The target is shikimate kinase from Bacteroidota.

Target sequence: MNLILIGYMGSGKSTLGKKLAKTLNHSFIDLDDYIEEKEQLSISELFKVRGEIYFRKKEHEYLKEILEEQSDVVLALGGGTPCYANNMELIAADKSSTSIYFKAGINELVGRLKHERAKRPLLSRFNSDEELIEFIGKHLFERAAYYNQADIVLSVDKKSQFEILDELMTQLV

Starting minibinder sequence: QNEILEFLEVLEQMFESGNFKGGLDFFDKHFDQFAREFFEQGPSEESKKAMDEFFEFFKEIYKKAEEQEEQQ

Predicted structure:
């Protein structure tokens, strides 16, 4: 069984995913890292050199490749992955996969991300918390409908990593 | 439906009563419903303008909530 992790930046899906993979004795794959390794360019460089259409096409192809060729993997998607190229439909059609949305509320996301804005290219241009919450709010508005298509929607707000993983393990068949 | 108007009325009442943290929590709780109301109606200049006006209001709620928290 493959577990497909979905969430906005700052939801903790990579950290939770590594712990989940260790608990289940599964391998862990970050899709963005997988793409960078295959293309020998960073995501940023791919957008610049090859363009967004190329990136989203390769993202779809590599996602499909992993779903077809891997077993017992915890796969963390990029924040945008669910929103493009019918990738949520691809995931839903794969009977060996279960998708999980680690849902962090807007207040939780802003609280986490306002201290990290200098490290994140999408956020580094914002100088006030108000500008940041507007961007995050609008950006998540565009994405929420895709994220909520996951098989499991699990709130991470005000929970420890242990509580989140325990709750998830209870919902897995 | 008119769900966005009902949500805005609740937010406005919380703002007028000084319950800014409650306003943030209400928005967070109903986030998916707000998103659906703004985007499932289809793109238009009117809906984009309404979303921009909403976020101008929400930024004030956020700012007031932070000011209130700093005084604690």
């Amino acid at each position: 069984m493959n577990l497909i992790l979905i969430g906005y930046m700052g939801s903790g899906k990579s950290t939770l995913g590594k712990k989940l993979a260790k608990t289940l004795n599964h391998s862990f794959i970050d899709l963005d890292d997988y793409i960078e390794e295959k293309e020998q360019l960073s995501i940023s460089e791919l957008f610049k050199v090859r363009g967004e259409i190329y990136f989203r096409k390769k993202e779809h192809e590599y996602l499909k490749e992993i779903l077809e060729e891997q077993s017992d993997v915890v796969l963390a998607l990029g924040g945008g992955t669910p929103c493009y190229a019918n990738n949520m439909e691809l995931i839903a059609a794969d009977k060996s996969s279960t998708s999980i949305y680690f849902k962090a509320g807007i207040n939780e996301l802003v609280g986490r991300l306002k201290h990290e804005r200098a490290k994140r290219p999408l956020l580094s241009r914002f100088n006030s918390d108000e500008e940041l919450i507007e961007f995050i709010g609008k950006h998540l508005f565009e994405r929420a409908a895709y994220y909520n298509q996951a098989d499991i929607v699990l709130s991470v707000d005000k929970k420890s990593q242990f509580e989140i993983l325990d709750e998830l393990m209870t919902q897995l068949v | 439906q008119n769900e966005i108007l009902e949500f805005l009325e609740v937010l406005e009442q919380m703002f007028e009563s000084g319950n800014f943290k409650g306003g943030l929590d209400f928005f967070d709780k109903h986030f998916d419903q707000f998103a659906r109301e703004f985007f499932e109606q289809g793109p238009s200049e009117e809906s984009k303008k309404a979303m921009d006006e909403f976020f101008e209001f929400f930024k004030e709620i956020y700012k007031k909530a932070e000011e209130q928290e700093e005084q604690q």

All structures and binding effects described here are computed, and experiments would be needed to confirm them.

The first mutant carries F55I in the binder's third helix, where Phe55 rests against the target's Gly137, Lys138 and Phe141. It is predicted to bind more tightly than the starting design and becomes the reference. Ile55 keeps those partners and adds target Glu134. Nearby, binder Phe54 reaches target Phe141, Lys59 reaches target Ile133, and Lys63 forms a salt bridge with target Glu130. A smaller hydrophobic side chain may let the helix settle more snugly.

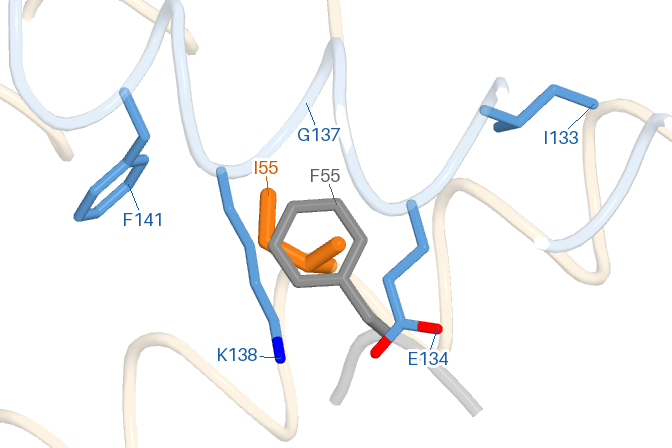
F55I beside target Ile133, Glu134, Gly137, Lys138 and Phe141, with the old side chain gray, the new one orange and target residues blue. Each close-up shows one of several predicted models, with close polar atoms joined by dashes; some don't hold up in repeat predictions, and the text doesn't count them.

M51F replaces a methionine in the same helix that leans on target Phe141. This mutant is expected to be a much weaker binder than the reference. Phe51 touches target Lys138 and Phe141, and binder Tyr62 gains target Asn107. However, binder Phe54 loses Phe141, Ile55 loses Lys138, and the backbone hydrogen bond between binder Leu24 and Asn107 disappears. The rigid ring probably displaces neighbors that flexible methionine accommodates.

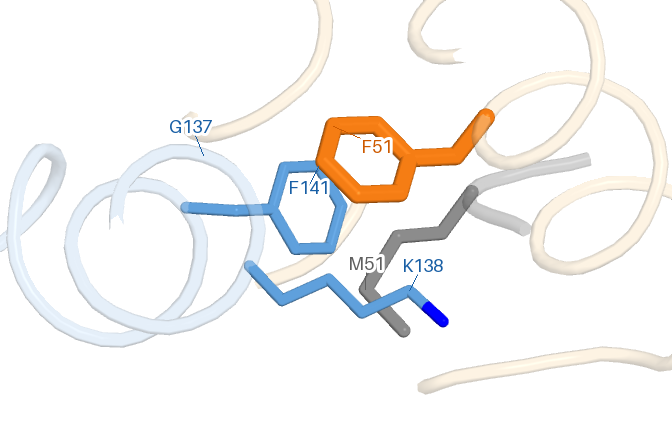
M51F with target Gly137, Lys138 and Phe141.

M51Y exchanges that methionine, with its contact to target Phe141, for tyrosine. It scores far below the reference, and no reliable bound arrangement emerges. Both aromatic substitutions suggest that there is little room for a ring here, so Met51 stays.

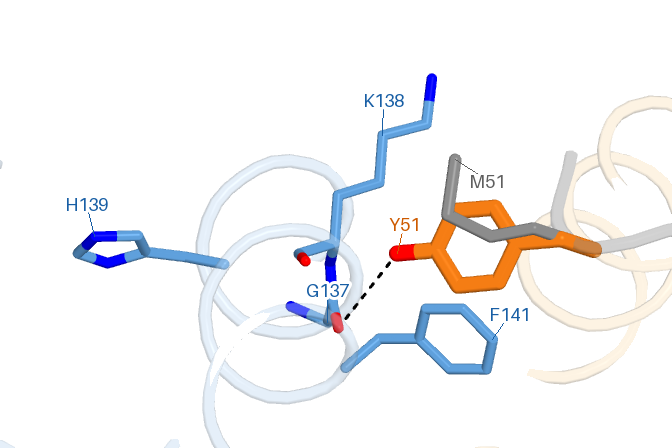
M51Y with target Gly137, Lys138, His139 and Phe141.

In the binder's second helix, F31L alters a phenylalanine lying against target Ile106, Leu140 and Phe141. The mutant is predicted to bind far worse and cannot be placed on the target with confidence. Leucine is also hydrophobic, but may lack the size and flat shape to span this patch.

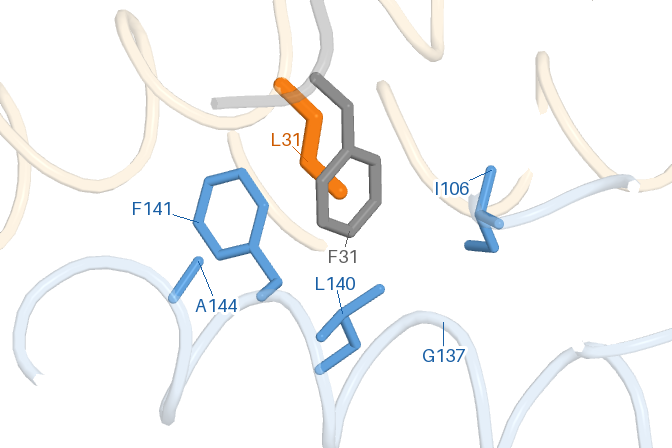
F31L among target Ile106, Gly137, Leu140, Phe141 and Ala144.

F54N changes another binder phenylalanine that touches target Phe141, this one in the third helix. The mutant is predicted to bind more weakly. Asn54 makes no lasting contact with the target, probably because a short, polar amide cannot replace the nonpolar surface that covered Phe141.

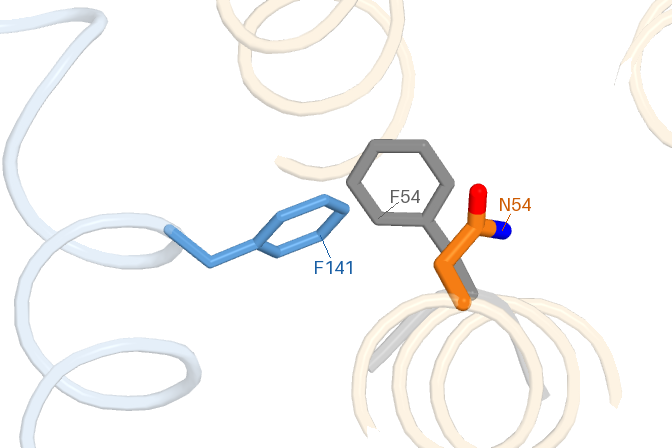
F54N near target Phe141.

Binder Phe34 meets target Phe141 from the second helix, and F34M turns it into methionine. This mutant is expected to be a stronger binder, and it becomes the reference, carrying F55I along. Met34 still touches Phe141, while binder Asp28 loses a hydrogen bond to the backbone of target Ile106. The contacts do not explain the gain, though a flexible chain might fit more easily around the crowded ring.

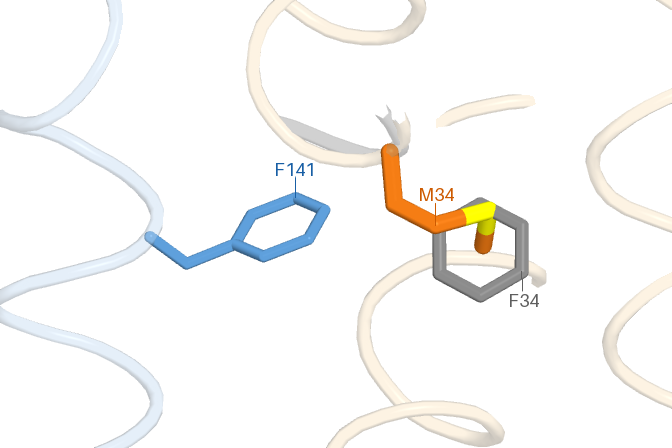
F34M near target Phe141.

K63L substitutes a third-helix lysine that, in the current reference, only grazes target Glu130. The mutant scores above the reference and takes its place, so later mutants all start with F55I, F34M and K63L. Leu63 lies against target Glu130 and Ile133. Its nonpolar branches likely cover the isoleucine and the carbon portion of the glutamate better than lysine does.

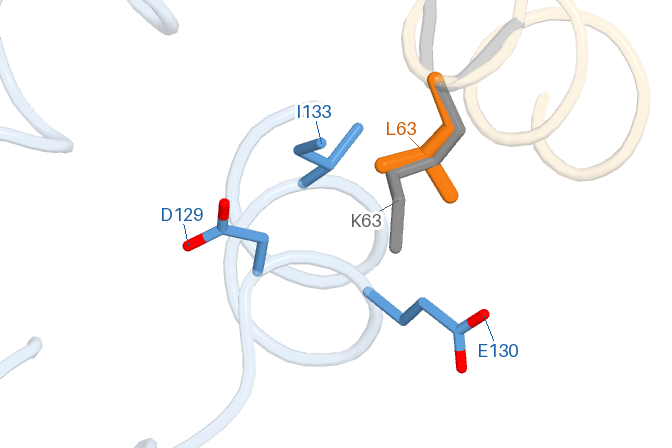
K63L with target Asp129, Glu130 and Ile133.

E66R reverses the charge of binder Glu66, which forms a salt bridge with target Lys114 but also lies near the negative target Asp129. It is predicted to bind worse. The salt bridge is gone, and Arg66 puts a positive charge beside Lys114, a likely source of repulsion. Farther away, target Asn107 loses its hydrogen bond with binder Leu24, and binder Asp28 switches to Asn107's backbone.

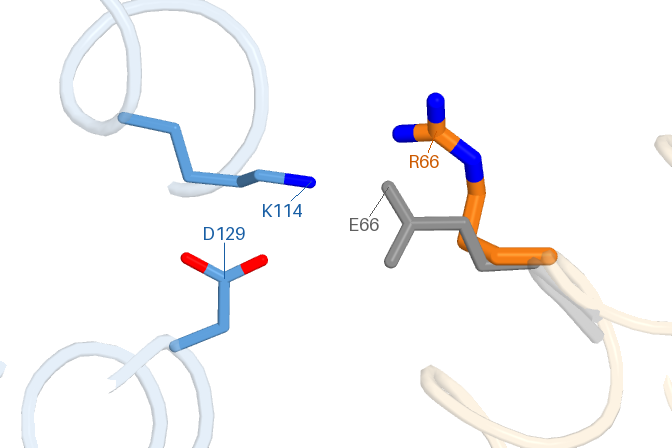
E66R with target Lys114 and Asp129.

K59A shortens binder Lys59, which runs along target Glu130 and Ile133. The mutant scores about level with the reference and is not kept. Ala59 touches target Ile133 and Glu134. Binder Phe27 and Asp52 gain packing against target Ile106 and Lys138, respectively, while binder Asp28 trades its hydrogen bond to target Asn107 for one to Ile106's backbone. Either the lysine contributes little or these adjustments make up for it.

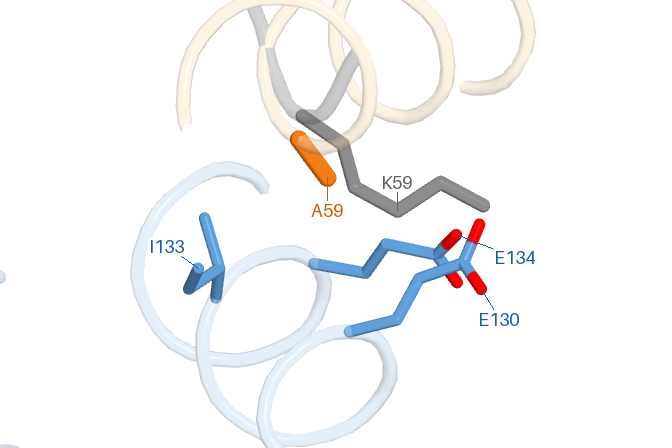
K59A with target Glu130, Ile133 and Glu134.

F39H changes a second-helix phenylalanine that sits against target Ala145 and Tyr146. Predicted binding is essentially unchanged, and the reference stands. His39 keeps both partners, suggesting that a more polar ring can serve equally well here.

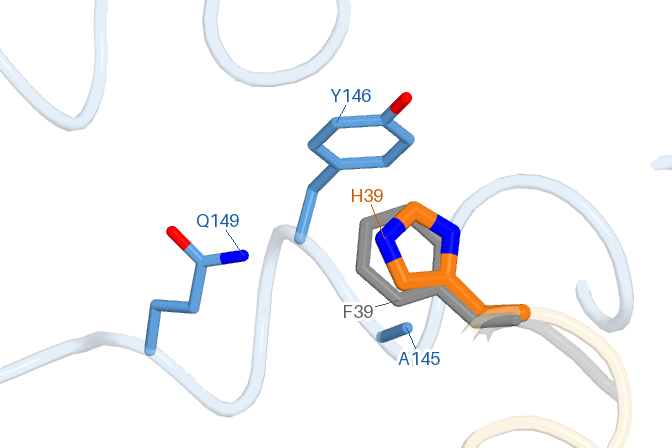
F39H with target Ala145, Tyr146 and Gln149.

D28Y replaces binder Asp28, which hydrogen bonds to target Asn107 and sits close to the like charge of target Asp157. This mutant is expected to be a weaker binder. Tyr28 contacts target Gly105 and Asp157 and hydrogen bonds to the latter, but no longer bonds to Asn107. The new contacts and the removal of a like charge apparently do not offset that loss, or perhaps the cost of fitting a large ring against these loops.

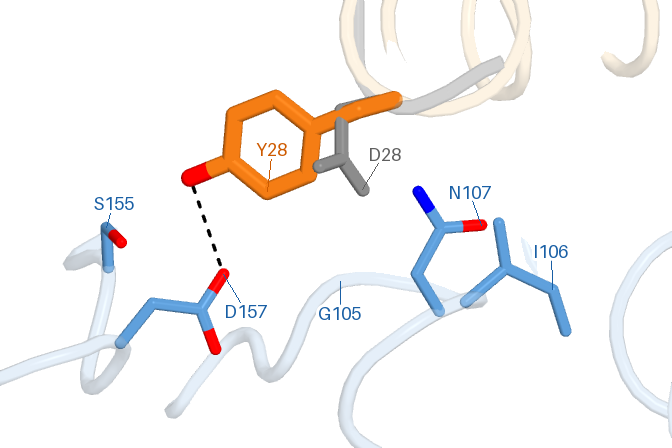
D28Y with target Gly105, Ile106, Asn107, Ser155 and Asp157.

L63N puts asparagine where binder Leu63 covers target Glu130 and Ile133. It scores below the reference. Asn63 only brushes those residues. As lysine also makes little contact here, leucine's advantage probably lies in its compact hydrophobic surface.

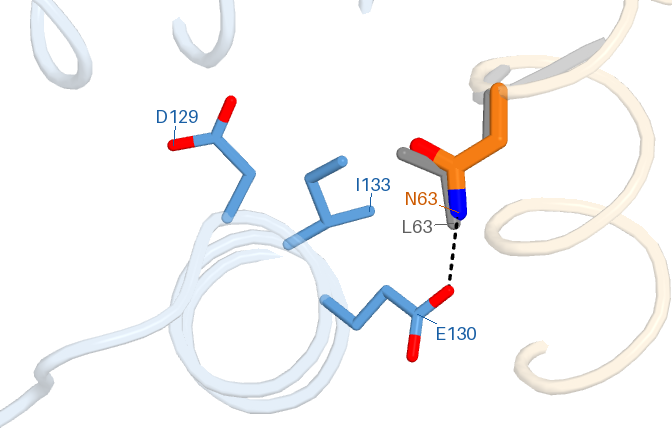
L63N with target Asp129, Glu130 and Ile133.

Y62R alters the neighboring binder tyrosine, whose ring lies on target Val110 and Ile133. The mutant is predicted to bind much more weakly. Arg62 keeps Val110 and hydrogen bonds to target Asn107, but leaves Ile133 and brings a positive charge near target Lys114. Binder Leu24 and Asp28 lose their hydrogen bonds to Asn107. Gains elsewhere, including a salt bridge from binder Lys59 to target Glu134, apparently cannot compensate for the lost hydrophobic cover and added repulsion.

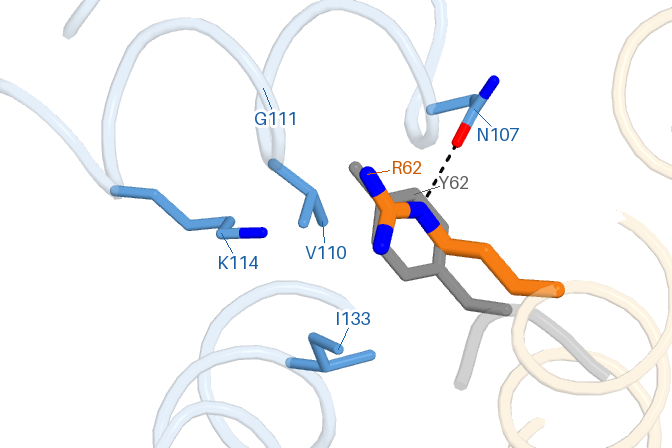
Y62R with target Asn107, Val110, Gly111, Lys114 and Ile133.

E45P falls at the start of the binder's third helix, where Glu45 has no persistent target contact. The mutant is predicted to bind about as well as the reference and is not carried forward. Pro45 also stays clear of the target, and proline is often tolerated in the first turn of a helix.

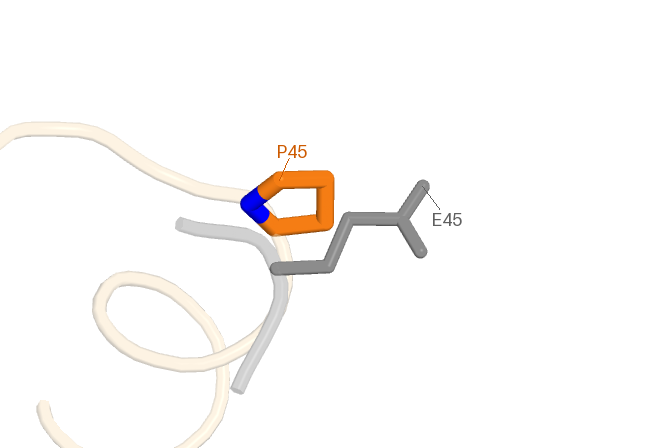
E45P, with no target residue close enough to be drawn.

D32V replaces a second-helix aspartate that forms a salt bridge with target Lys103 and a hydrogen bond with target Asn148. It scores far below the reference, and the prediction fails to settle on a convincing complex. Valine can make neither interaction, which probably leaves both polar target groups without a partner.

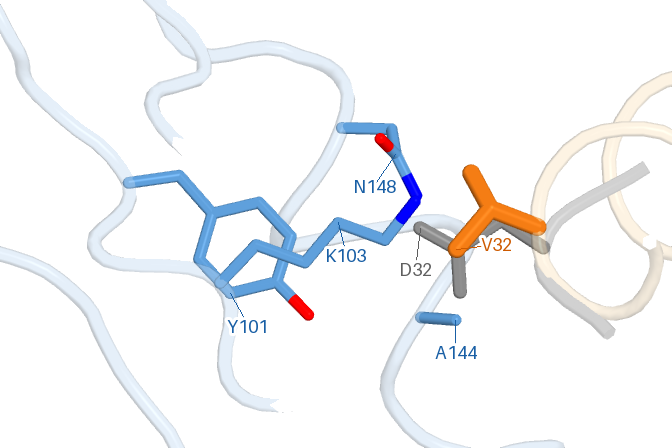
D32V with target Tyr101, Lys103, Ala144 and Asn148.

D32Q gives the same binder position, paired with target Lys103 and Asn148, a neutral amide. This mutant is predicted to bind worse, though the drop is smaller than with valine. Gln32 hydrogen bonds to target Tyr101 and Asn148 and rests against Lys103 without a salt bridge. Together, the two substitutions suggest that hydrogen bonding preserves part of the interaction and that aspartate's negative charge adds to it.

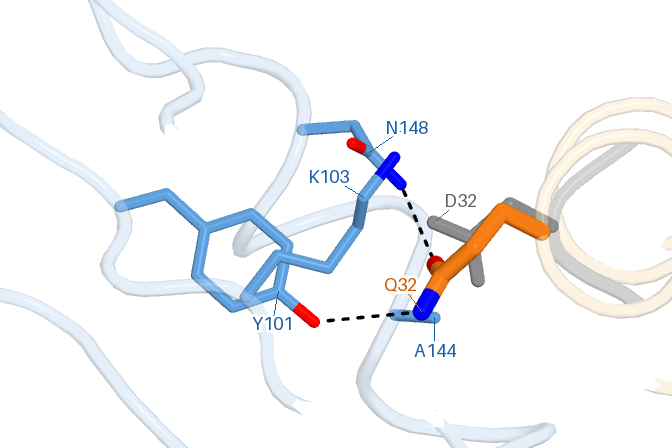
D32Q with target Tyr101, Lys103, Ala144 and Asn148.

The best design overall combines F34M, F55I and K63L, and is predicted to bind far better than the starting design, with a confidently modelled interface.

Final sequence: QNEILEFLEVLEQMFESGNFKGGLDFFDKHFDQMAREFFEQGPSEESKKAMDEFIEFFKEIYLKAEEQEEQQ

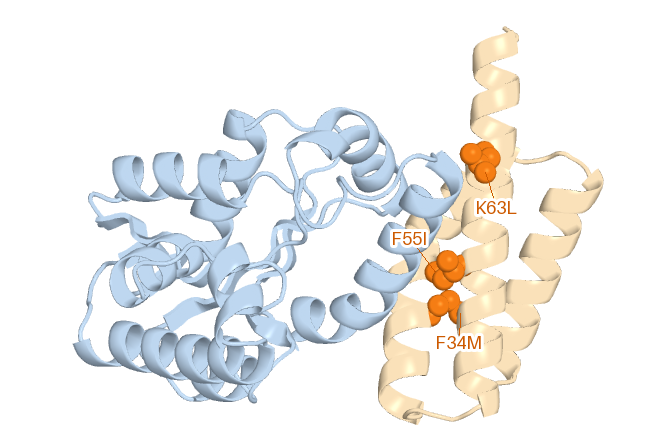
The final complex, with the target pale blue, the binder pale orange and the side chains that differ from the start shown as orange spheres.

The predictions favor a binder that surrounds target Phe141 with well-fitted hydrophobic side chains from its second and third helices. On the binder, that means phenylalanine at 31 and 54, methionine at 34 and 51, and isoleucine at 55, supported by the unvaried Ala35 and Phe38. Binder Tyr62 and Leu63 extend this cover over target Val110 and Ile133, alongside the unvaried Phe58. Around it, the predictions favor acidic binder residues: Asp32 for target Lys103 and Asn148, Asp28 for target Asn107, and Glu66 for target Lys114. Binder positions 39, 45 and 59 tolerate the substitutions tried.

The changes to avoid, by these predictions, are aromatic rings at binder position 51, a smaller side chain such as leucine at 31, short polar residues at 54 or 63, tyrosine at 28, loss of the charge at 32, and arginine at 62 or 66, where it approaches target Lys114.